# Fitting a nanobody to an acidic strand and its neighboring loops

This site poses a mixed chemical problem. A strand rich in glutamate offers exposed backbone and negative charge, while nearby loops combine small hydrophobic patches with threonines and charged side chains. A binder has to cover the greasy parts without leaving buried polar groups unpaired.

The target is a biotin/lipoyl-containing protein from Pseudonocardia, possibly just one domain of it, and the binder is a nanobody. All structures and binding outcomes here are computed rather than measured.

Target sequence: MAELVVPRLGVSVTTVTIVEWLAEDGASVLAGDPVLTVATDKTEVEIEAVADGVLRHGAEPESDHPVGAVIGAID

Starting nanobody: QVQLVESGGGSVQAGGSLRLSCAASGYISSTYILGWFRQAPGKEREGVAALVEALGVKYYADSVKGRFTVSLDNAKNTVYLQMNSLKPEDTALYYCAAGPYTSDDFDKPENYDYWGQGTQVTVSA

Computed backbone of the complex, before any changes:
Amino acid sequence: MAELVVPRLGVSVTTVTIVEWLAEDGASVLAGDPVLTVATDKTEVEIEAVADGVLRHGAEPESDHPVGAVIGAID
Amino acid sequence: QVQLVESGGGSVQAGGSLRLSCAASGYISSTYILGWFRQAPGKEREGVAALVEALGVKYYADSVKGRFTVSLDNAKNTVYLQMNSLKPEDTALYYCAAGPYTSDDFDKPENYDYWGQGTQVTVSA
Repeated sequence: MAELVVPRLGVSVTTVTIVEWLAEDGASVLAGDPVLTVATDKTEVEIEAVADGVLRHGAEPESDHPVGAVIGAID
Repeated sequence: QVQLVESGGGSVQAGGSLRLSCAASGYISSTYILGWFRQAPGKEREGVAALVEALGVKYYADSVKGRFTVSLDNAKNTVYLQMNSLKPEDTALYYCAAGPYTSDDFDKPENYDYWGQGTQVTVSA
């Protein structure tokens, strides 16, 4: 299992908002597949799967999370 | 020291596809931002897409989301921009760029230290 965490997007970004999941909960994904879009106050960022496996959603769209928060997993 | 060389530009009709390549000579850290910019005549240079390999993140301008995909082939030290569903407004000189990643300002040219010479993309109606 690999955790999906909010990445460190630079010194000025402390939180992100979940915009949408790009792959369904329970979907099989490969490392490098786009899985999630989050927003900073400046732009949207596409987050990729860090490993092959089964994607688990851990955050709802429109919710806010700090850098380093666990927002999903890949089993 | 890094040199960036773009290729793959050309002319295509609207709705078509092109893939741009950016071959890098020299070492580029996986923590760098690798980006694509474009500049149409009479307009300012704008950020198109970028990635940071170490973070597993990609950025896209709103105007290209869903149509363009940026990717990296580490074995070939090459960054790609796959451009699908091309529109006449995508006509521009496209530049590859690389720099240290310090913020989510992927579309600010001042954050990039290395630039290619550009490759022309022309999309006819």

Numbering runs sequentially along each chain, with no antibody scheme. At the start, the binder's CDR2 lies along target residues T43 to E48, while its CDR3 reaches target L9, V11, T40, K42 and T43. Each trial alters the working design, meaning the best one so far.

## 1. Positions 59 and 104

The binder's Y59 rests against target T43 and V45. Its D104 hydrogen-bonds to target T40 and the L9 backbone, and touches K42 and T43. Would Y to V at position 59, with D to W at position 104, hurt the binder's grip?

Result: Yes, predicted binding weakens, and no reliable pose emerges. Both substitutions replace interface residues, so neither can be blamed alone.

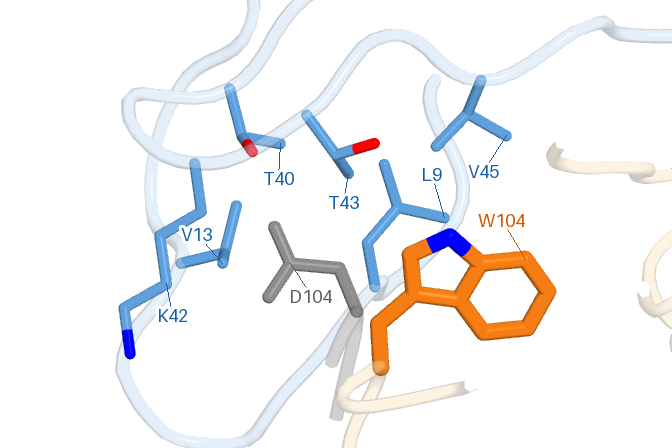
D to W at position 104 near target L9, T40, K42 and T43, with the old side chain gray, the new one orange and target residues blue. Throughout, dashed lines are the polar contacts of just the one model drawn; the text counts only contacts that most of the models share.

## 2. Position 59

Which way does binding move with Y to S at position 59 alone, removing the ring that covers target T43 and V45?

Result: Sharply downward in the prediction, with no dependable placement of the binder. Serine is probably too small to cover that patch.

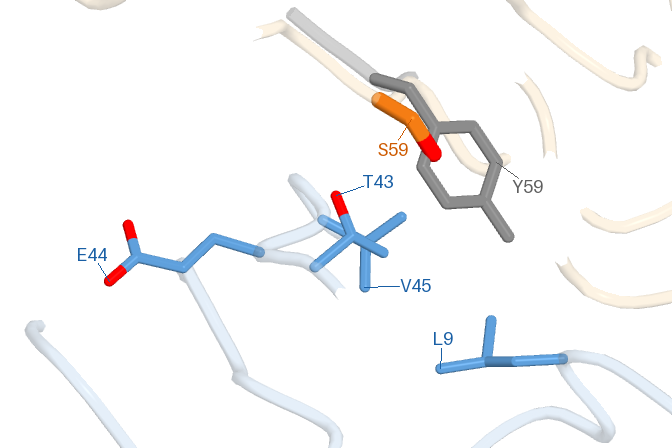
Y to S at position 59, with target T43, E44 and V45.

## 3. Positions 56 and 102

In the binder, G56 pairs its backbone with that of target E48, and T102 does likewise with target V11. Does G to S at position 56, with T to A at position 102, make the binder stick better?

Result: Yes, predicted binding improves greatly, and both substitutions carry forward. S56 keeps its backbone bond, while A102 only grazes target L9, G10 and V11. The binder's D104 also no longer sits close to target D41. Relief of that like-charge repulsion may help, but the credit cannot be split between the substitutions.

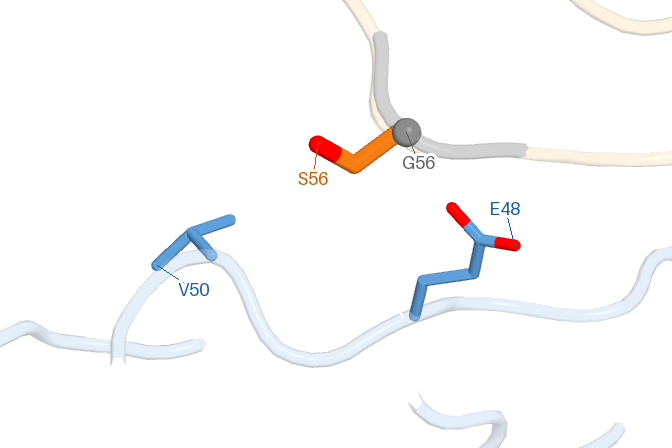
G to S at position 56, with target E48 and V50.

## 4. Position 55

The binder's L55, in CDR2, just brushes target P7 and R8. Would L to K at position 55 loosen its hold?

Result: Yes, predicted binding falls steeply, and the pose becomes uncertain. The target is acidic overall, but this lysine would plausibly face repulsion from its R8.

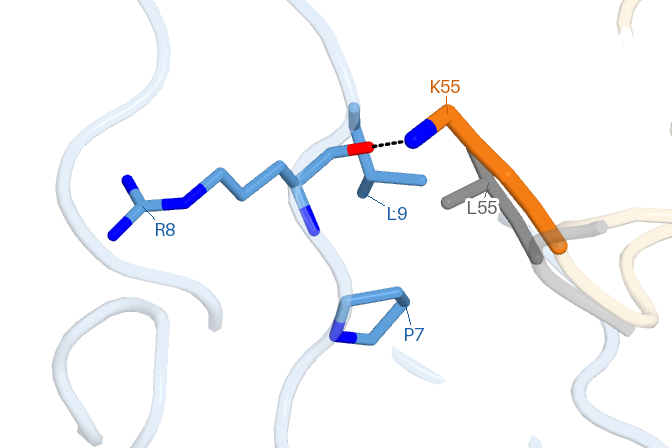
L to K at position 55, with target P7, R8 and L9.

## 5. Position 103

The binder's S103, in CDR3, has only slight contact with target L9 and G10. In which direction does S to Y at position 103 shift binding?

Result: Far downward, by prediction. The tyrosine reaches target V11, but binder D104 loses its backbone bond to L9, and binder V57 and D105 lose packing against P7 and K42, respectively. The ring seems to gain its contact by displacing others.

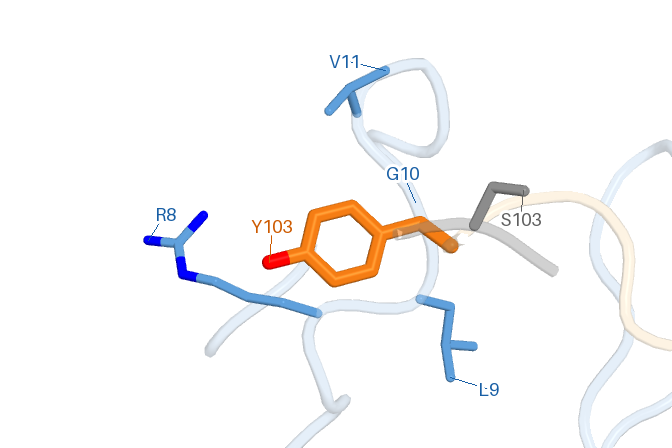
S to Y at position 103, with target L9, G10 and V11.

## 6. Position 54

The binder's A54, in CDR2, has no lasting contact with the target. Does A to S at position 54 improve binding?

Result: Yes, computed binding improves, and S54 joins the working design. It makes no steady contact either, so the interface does not explain the gain.

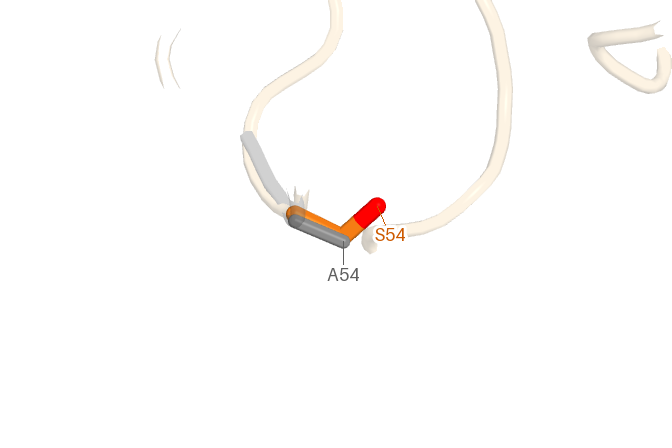
A to S at position 54, with no target residue close enough to show.

## 7. Position 56

The binder's S56 makes a backbone hydrogen bond to target E48. Would S to I at position 56 hurt the grip?

Result: Yes, the predicted loss is large. Isoleucine keeps the bond and presses against target E48 and V50. In CDR3, A102 gains a backbone bond to target V11, and D104 gains contact with T43 but loses a salt bridge to K42. The added bulk may shift how the binder sits.

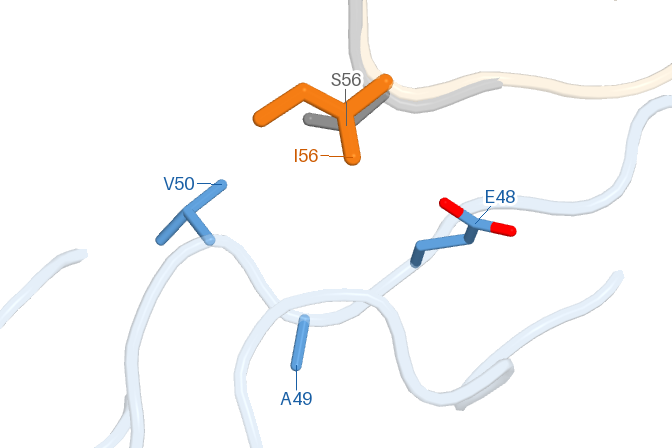
S to I at position 56, with target E48, A49 and V50.

## 8. Position 99

The binder's G99, near the start of CDR3, makes no steady target contact. Which way does G to A at position 99 push binding?

Result: Downward, as modelled. A99 also stays off the target, yet binder Y59 loses T43 and V45, while binder Y60, D104 and F106 pick up E46, V13 and T43, respectively. Glycine may allow a loop shape that alanine disfavors.

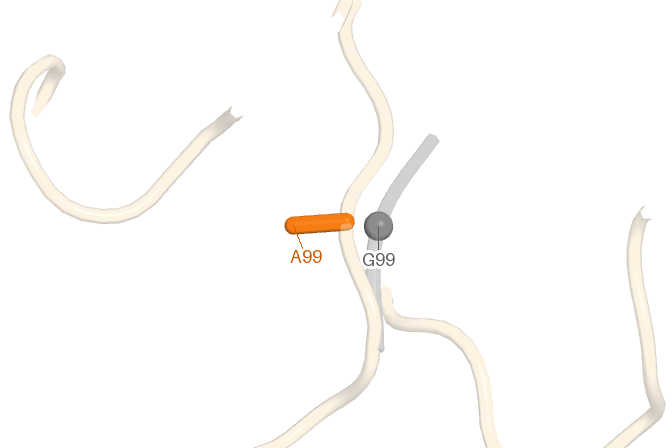
G to A at position 99, with no target residue within drawing range.

## 9. Position 101

The binder's Y101 lies against target L9 and hydrogen-bonds to its backbone. Does Y to W at position 101 make for a tighter complex?

Result: No, predicted binding is much worse. Tryptophan keeps a hydrogen bond but loses the packing, and binder D104 loses its packing against target T40. The larger ring apparently cannot do both of tyrosine's jobs.

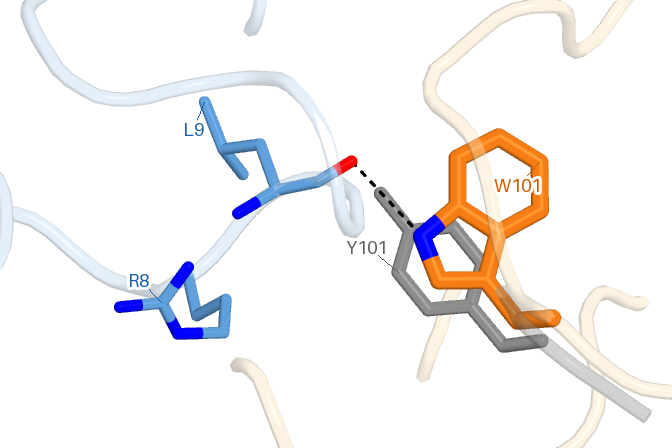
Y to W at position 101, with target R8 and L9.

## 10. Position 105

The binder's D105 touches target K42 and forms a salt bridge with it. Would D to T at position 105 weaken the grip?

Result: Yes, by a wide predicted margin. Neutral threonine still touches K42 but cannot pair with its charge, which is the likely cost. A new contact between binder D104 and target V13 does not compensate.

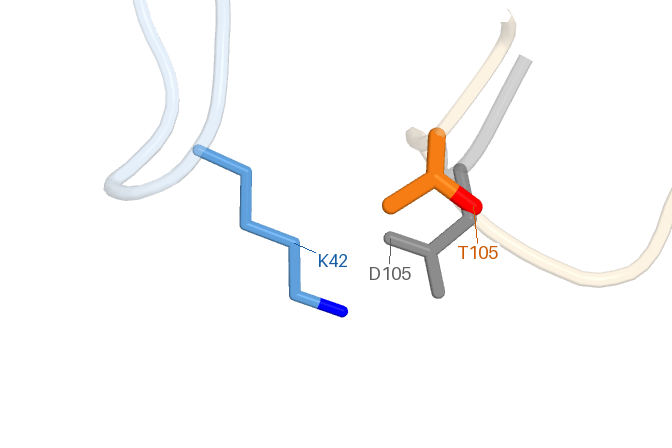
D to T at position 105, with target K42.

## 11. Position 106

The binder's F106, in CDR3, skims target T43. Where does F to W at position 106 take binding?

Result: Upward in the prediction, so W106 enters the working design. It sits against T43 and hydrogen-bonds to it, while binder D104 gains contact with target V13 and T43. Indole offers a broad face and an NH donor, which likely suit threonine's methyl and hydroxyl.

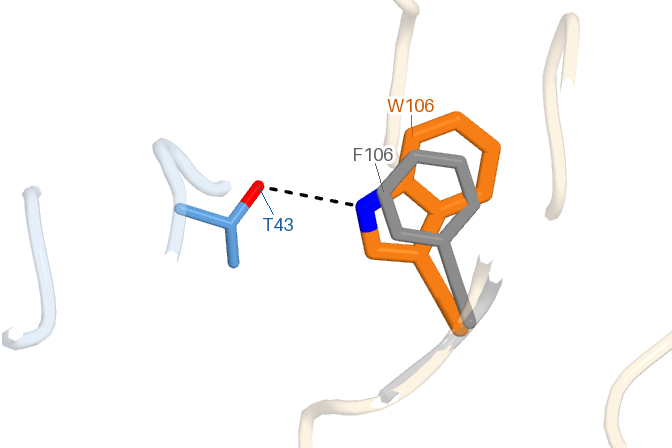
F to W at position 106, with target T43.

## 12. Position 106

The binder's W106 now covers and hydrogen-bonds to target T43. Does W to T at position 106 help the binder stick?

Result: No, predicted binding drops a long way. T106 has no steady target contact, and binder D104 loses V13 and T43. Threonine can hydrogen-bond, but probably lacks the reach.

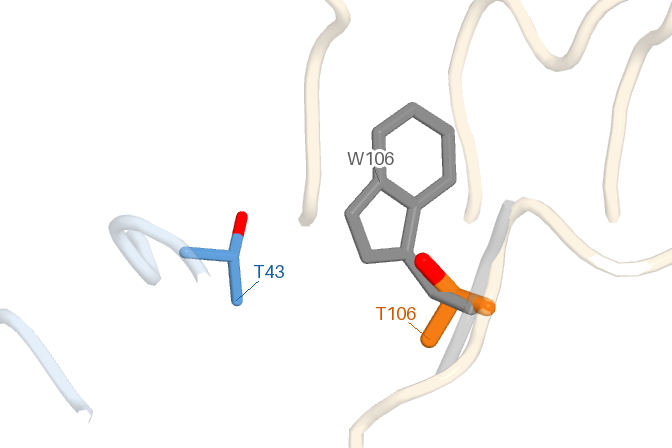
W to T at position 106, with target T43.

## 13. Positions 59 and 101

The binder's Y59 covers target T43 and V45, and its Y101 holds target L9. Would Y to T at position 59, with Y to V at position 101, hurt binding?

Result: Yes, severely in the prediction. T59 trades packing for hydrogen bonds to target T43 and the E44 backbone, while V101 loses steady contact. Binder S103 moves onto L9, but V57, D104 and D105 all shed contacts. Losing either ring could be responsible.

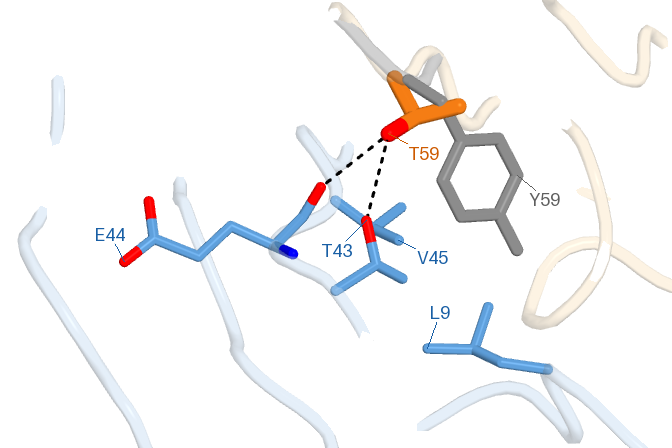
Y to T at position 59, with target T43, E44 and V45.

## 14. Position 101

Y to F at position 101 removes only the hydroxyl from the residue that touches and hydrogen-bonds to target L9. Which way does binding go?

Result: Downward, according to the prediction. The ring still meets L9, but the hydrogen bond disappears, as does binder D104's salt bridge to target K42. Together with the tryptophan variant, this suggests that packing and hydrogen bonding both matter here.

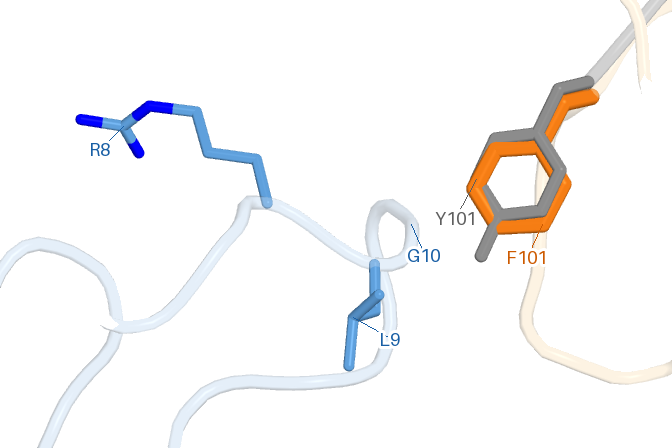
Y to F at position 101, with target R8, L9 and G10.

## 15. Positions 59 and 102

The binder's Y59 rests against target T43 and V45, while its A102 grazes L9, G10 and V11. Does Y to Q at position 59, with A to S at position 102, strengthen binding?

Result: No, modelled binding is far weaker. Q59 touches target V45 and hydrogen-bonds to T43 and the E44 backbone, while S102 only brushes L9. Binder S103 engages L9, but Y101 loses its hydrogen bond there and V57 leaves P7 and L9. The new polar contacts seem a poor exchange, though neither substitution is isolated.

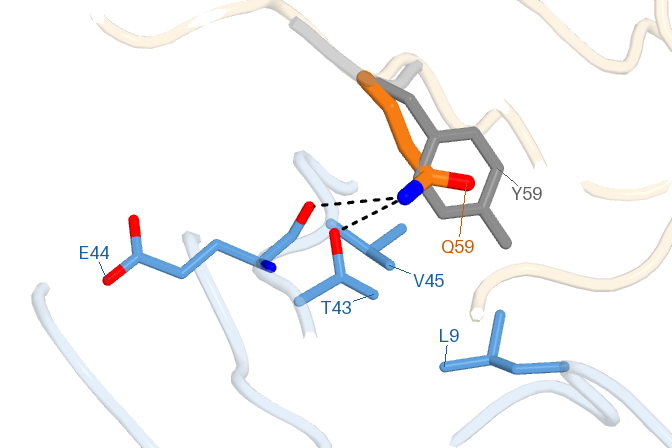
Y to Q at position 59, with target T43, E44 and V45.

## 16. Position 56

The binder's S56 bonds to target E48 through its backbone. Would S to A at position 56 cost any grip?

Result: No, binding is expected to hold about steady. The backbone bond persists, so the hydroxyl appears dispensable. The working design keeps serine.

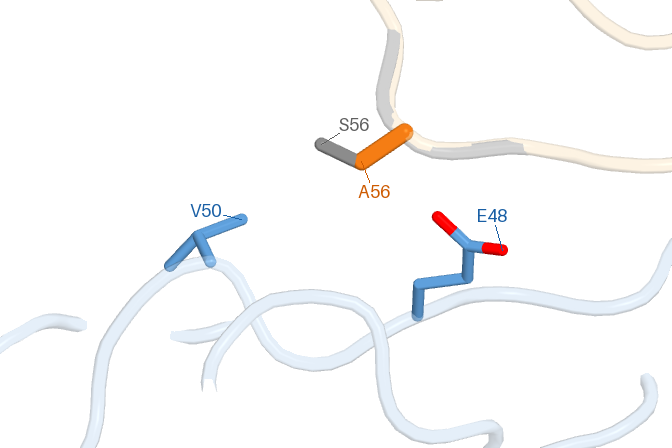
S to A at position 56, with target E48 and V50.

## 17. Position 56

In which direction does binding move with S to E at position 56, at that same backbone pairing with target E48?

Result: Steeply downward, as computed. Glutamate keeps the bond and reaches target V50. Its charge may be unwelcome near E48, but neutral isoleucine also fared badly, making size the simpler shared explanation.

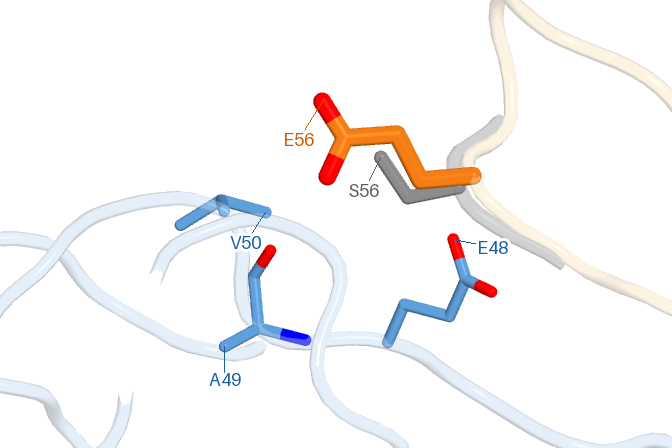
S to E at position 56, with target E48, A49 and V50.

## 18. Position 59

Does Y to L at position 59, swapping the ring over target T43 and V45 for a branched hydrocarbon, make the binder stick better?

Result: No, predicted binding is much poorer, and no trustworthy pose is found. Hydrophobicity alone seems insufficient, and tyrosine's flat shape and reach probably matter.

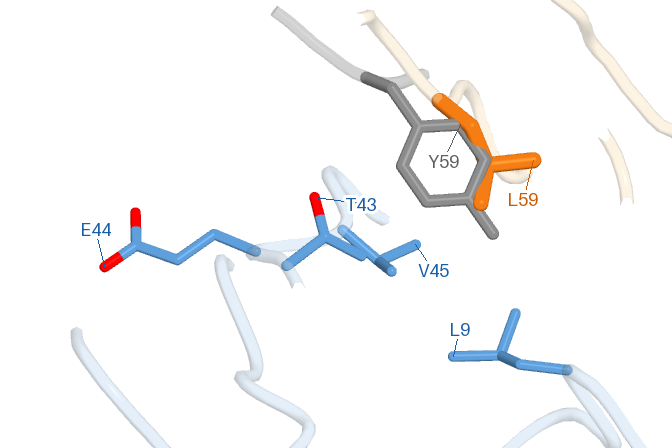
Y to L at position 59, with target T43, E44 and V45.

## What this target wants

The best design overall comes from trial 11 and carries A to S at position 54, G to S at position 56, T to A at position 102 and F to W at position 106. It is predicted to bind far better than the start, with a confidently modelled interface.

Final nanobody: QVQLVESGGGSVQAGGSLRLSCAASGYISSTYILGWFRQAPGKEREGVAALVESLSVKYYADSVKGRFTVSLDNAKNTVYLQMNSLKPEDTALYYCAAGPYASDDWDKPENYDYWGQGTQVTVSA

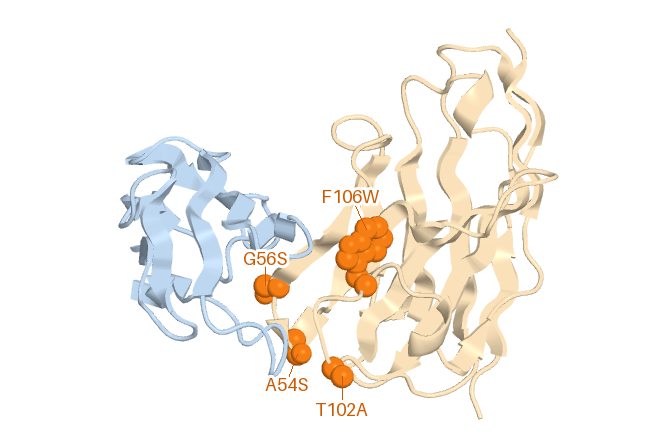
The final complex, with the target pale blue, the binder pale orange and side chains that differ from the start as orange spheres.

Along the strand, the predictions favor backbone pairing from binder positions 56 and 58 to target E48 and E46, with a small serine or alanine at 56. Binder K58 and framework K65 form salt bridges to target E48 and E44, and binder V57 covers P7, L9 and V45, though none of these three was varied.

They also favor particular aromatics in the binder: tyrosine at 59 over target T43 and V45, tyrosine at 101 to both cover and hydrogen-bond to L9, and tryptophan at 106 to do the same for T43. Binder D104 and D105 meet the charge of target K42, with the direct evidence for aspartate coming from 105. Serine at 54 is favored for reasons the contacts do not reveal.

The predictions argue against bulk at binder positions 56 and 103, lysine at 55, alanine in place of G99, and giving up the favored rings or the charge at 105. Several variants add contacts and still fare worse, so a new contact is best judged alongside whatever it displaces.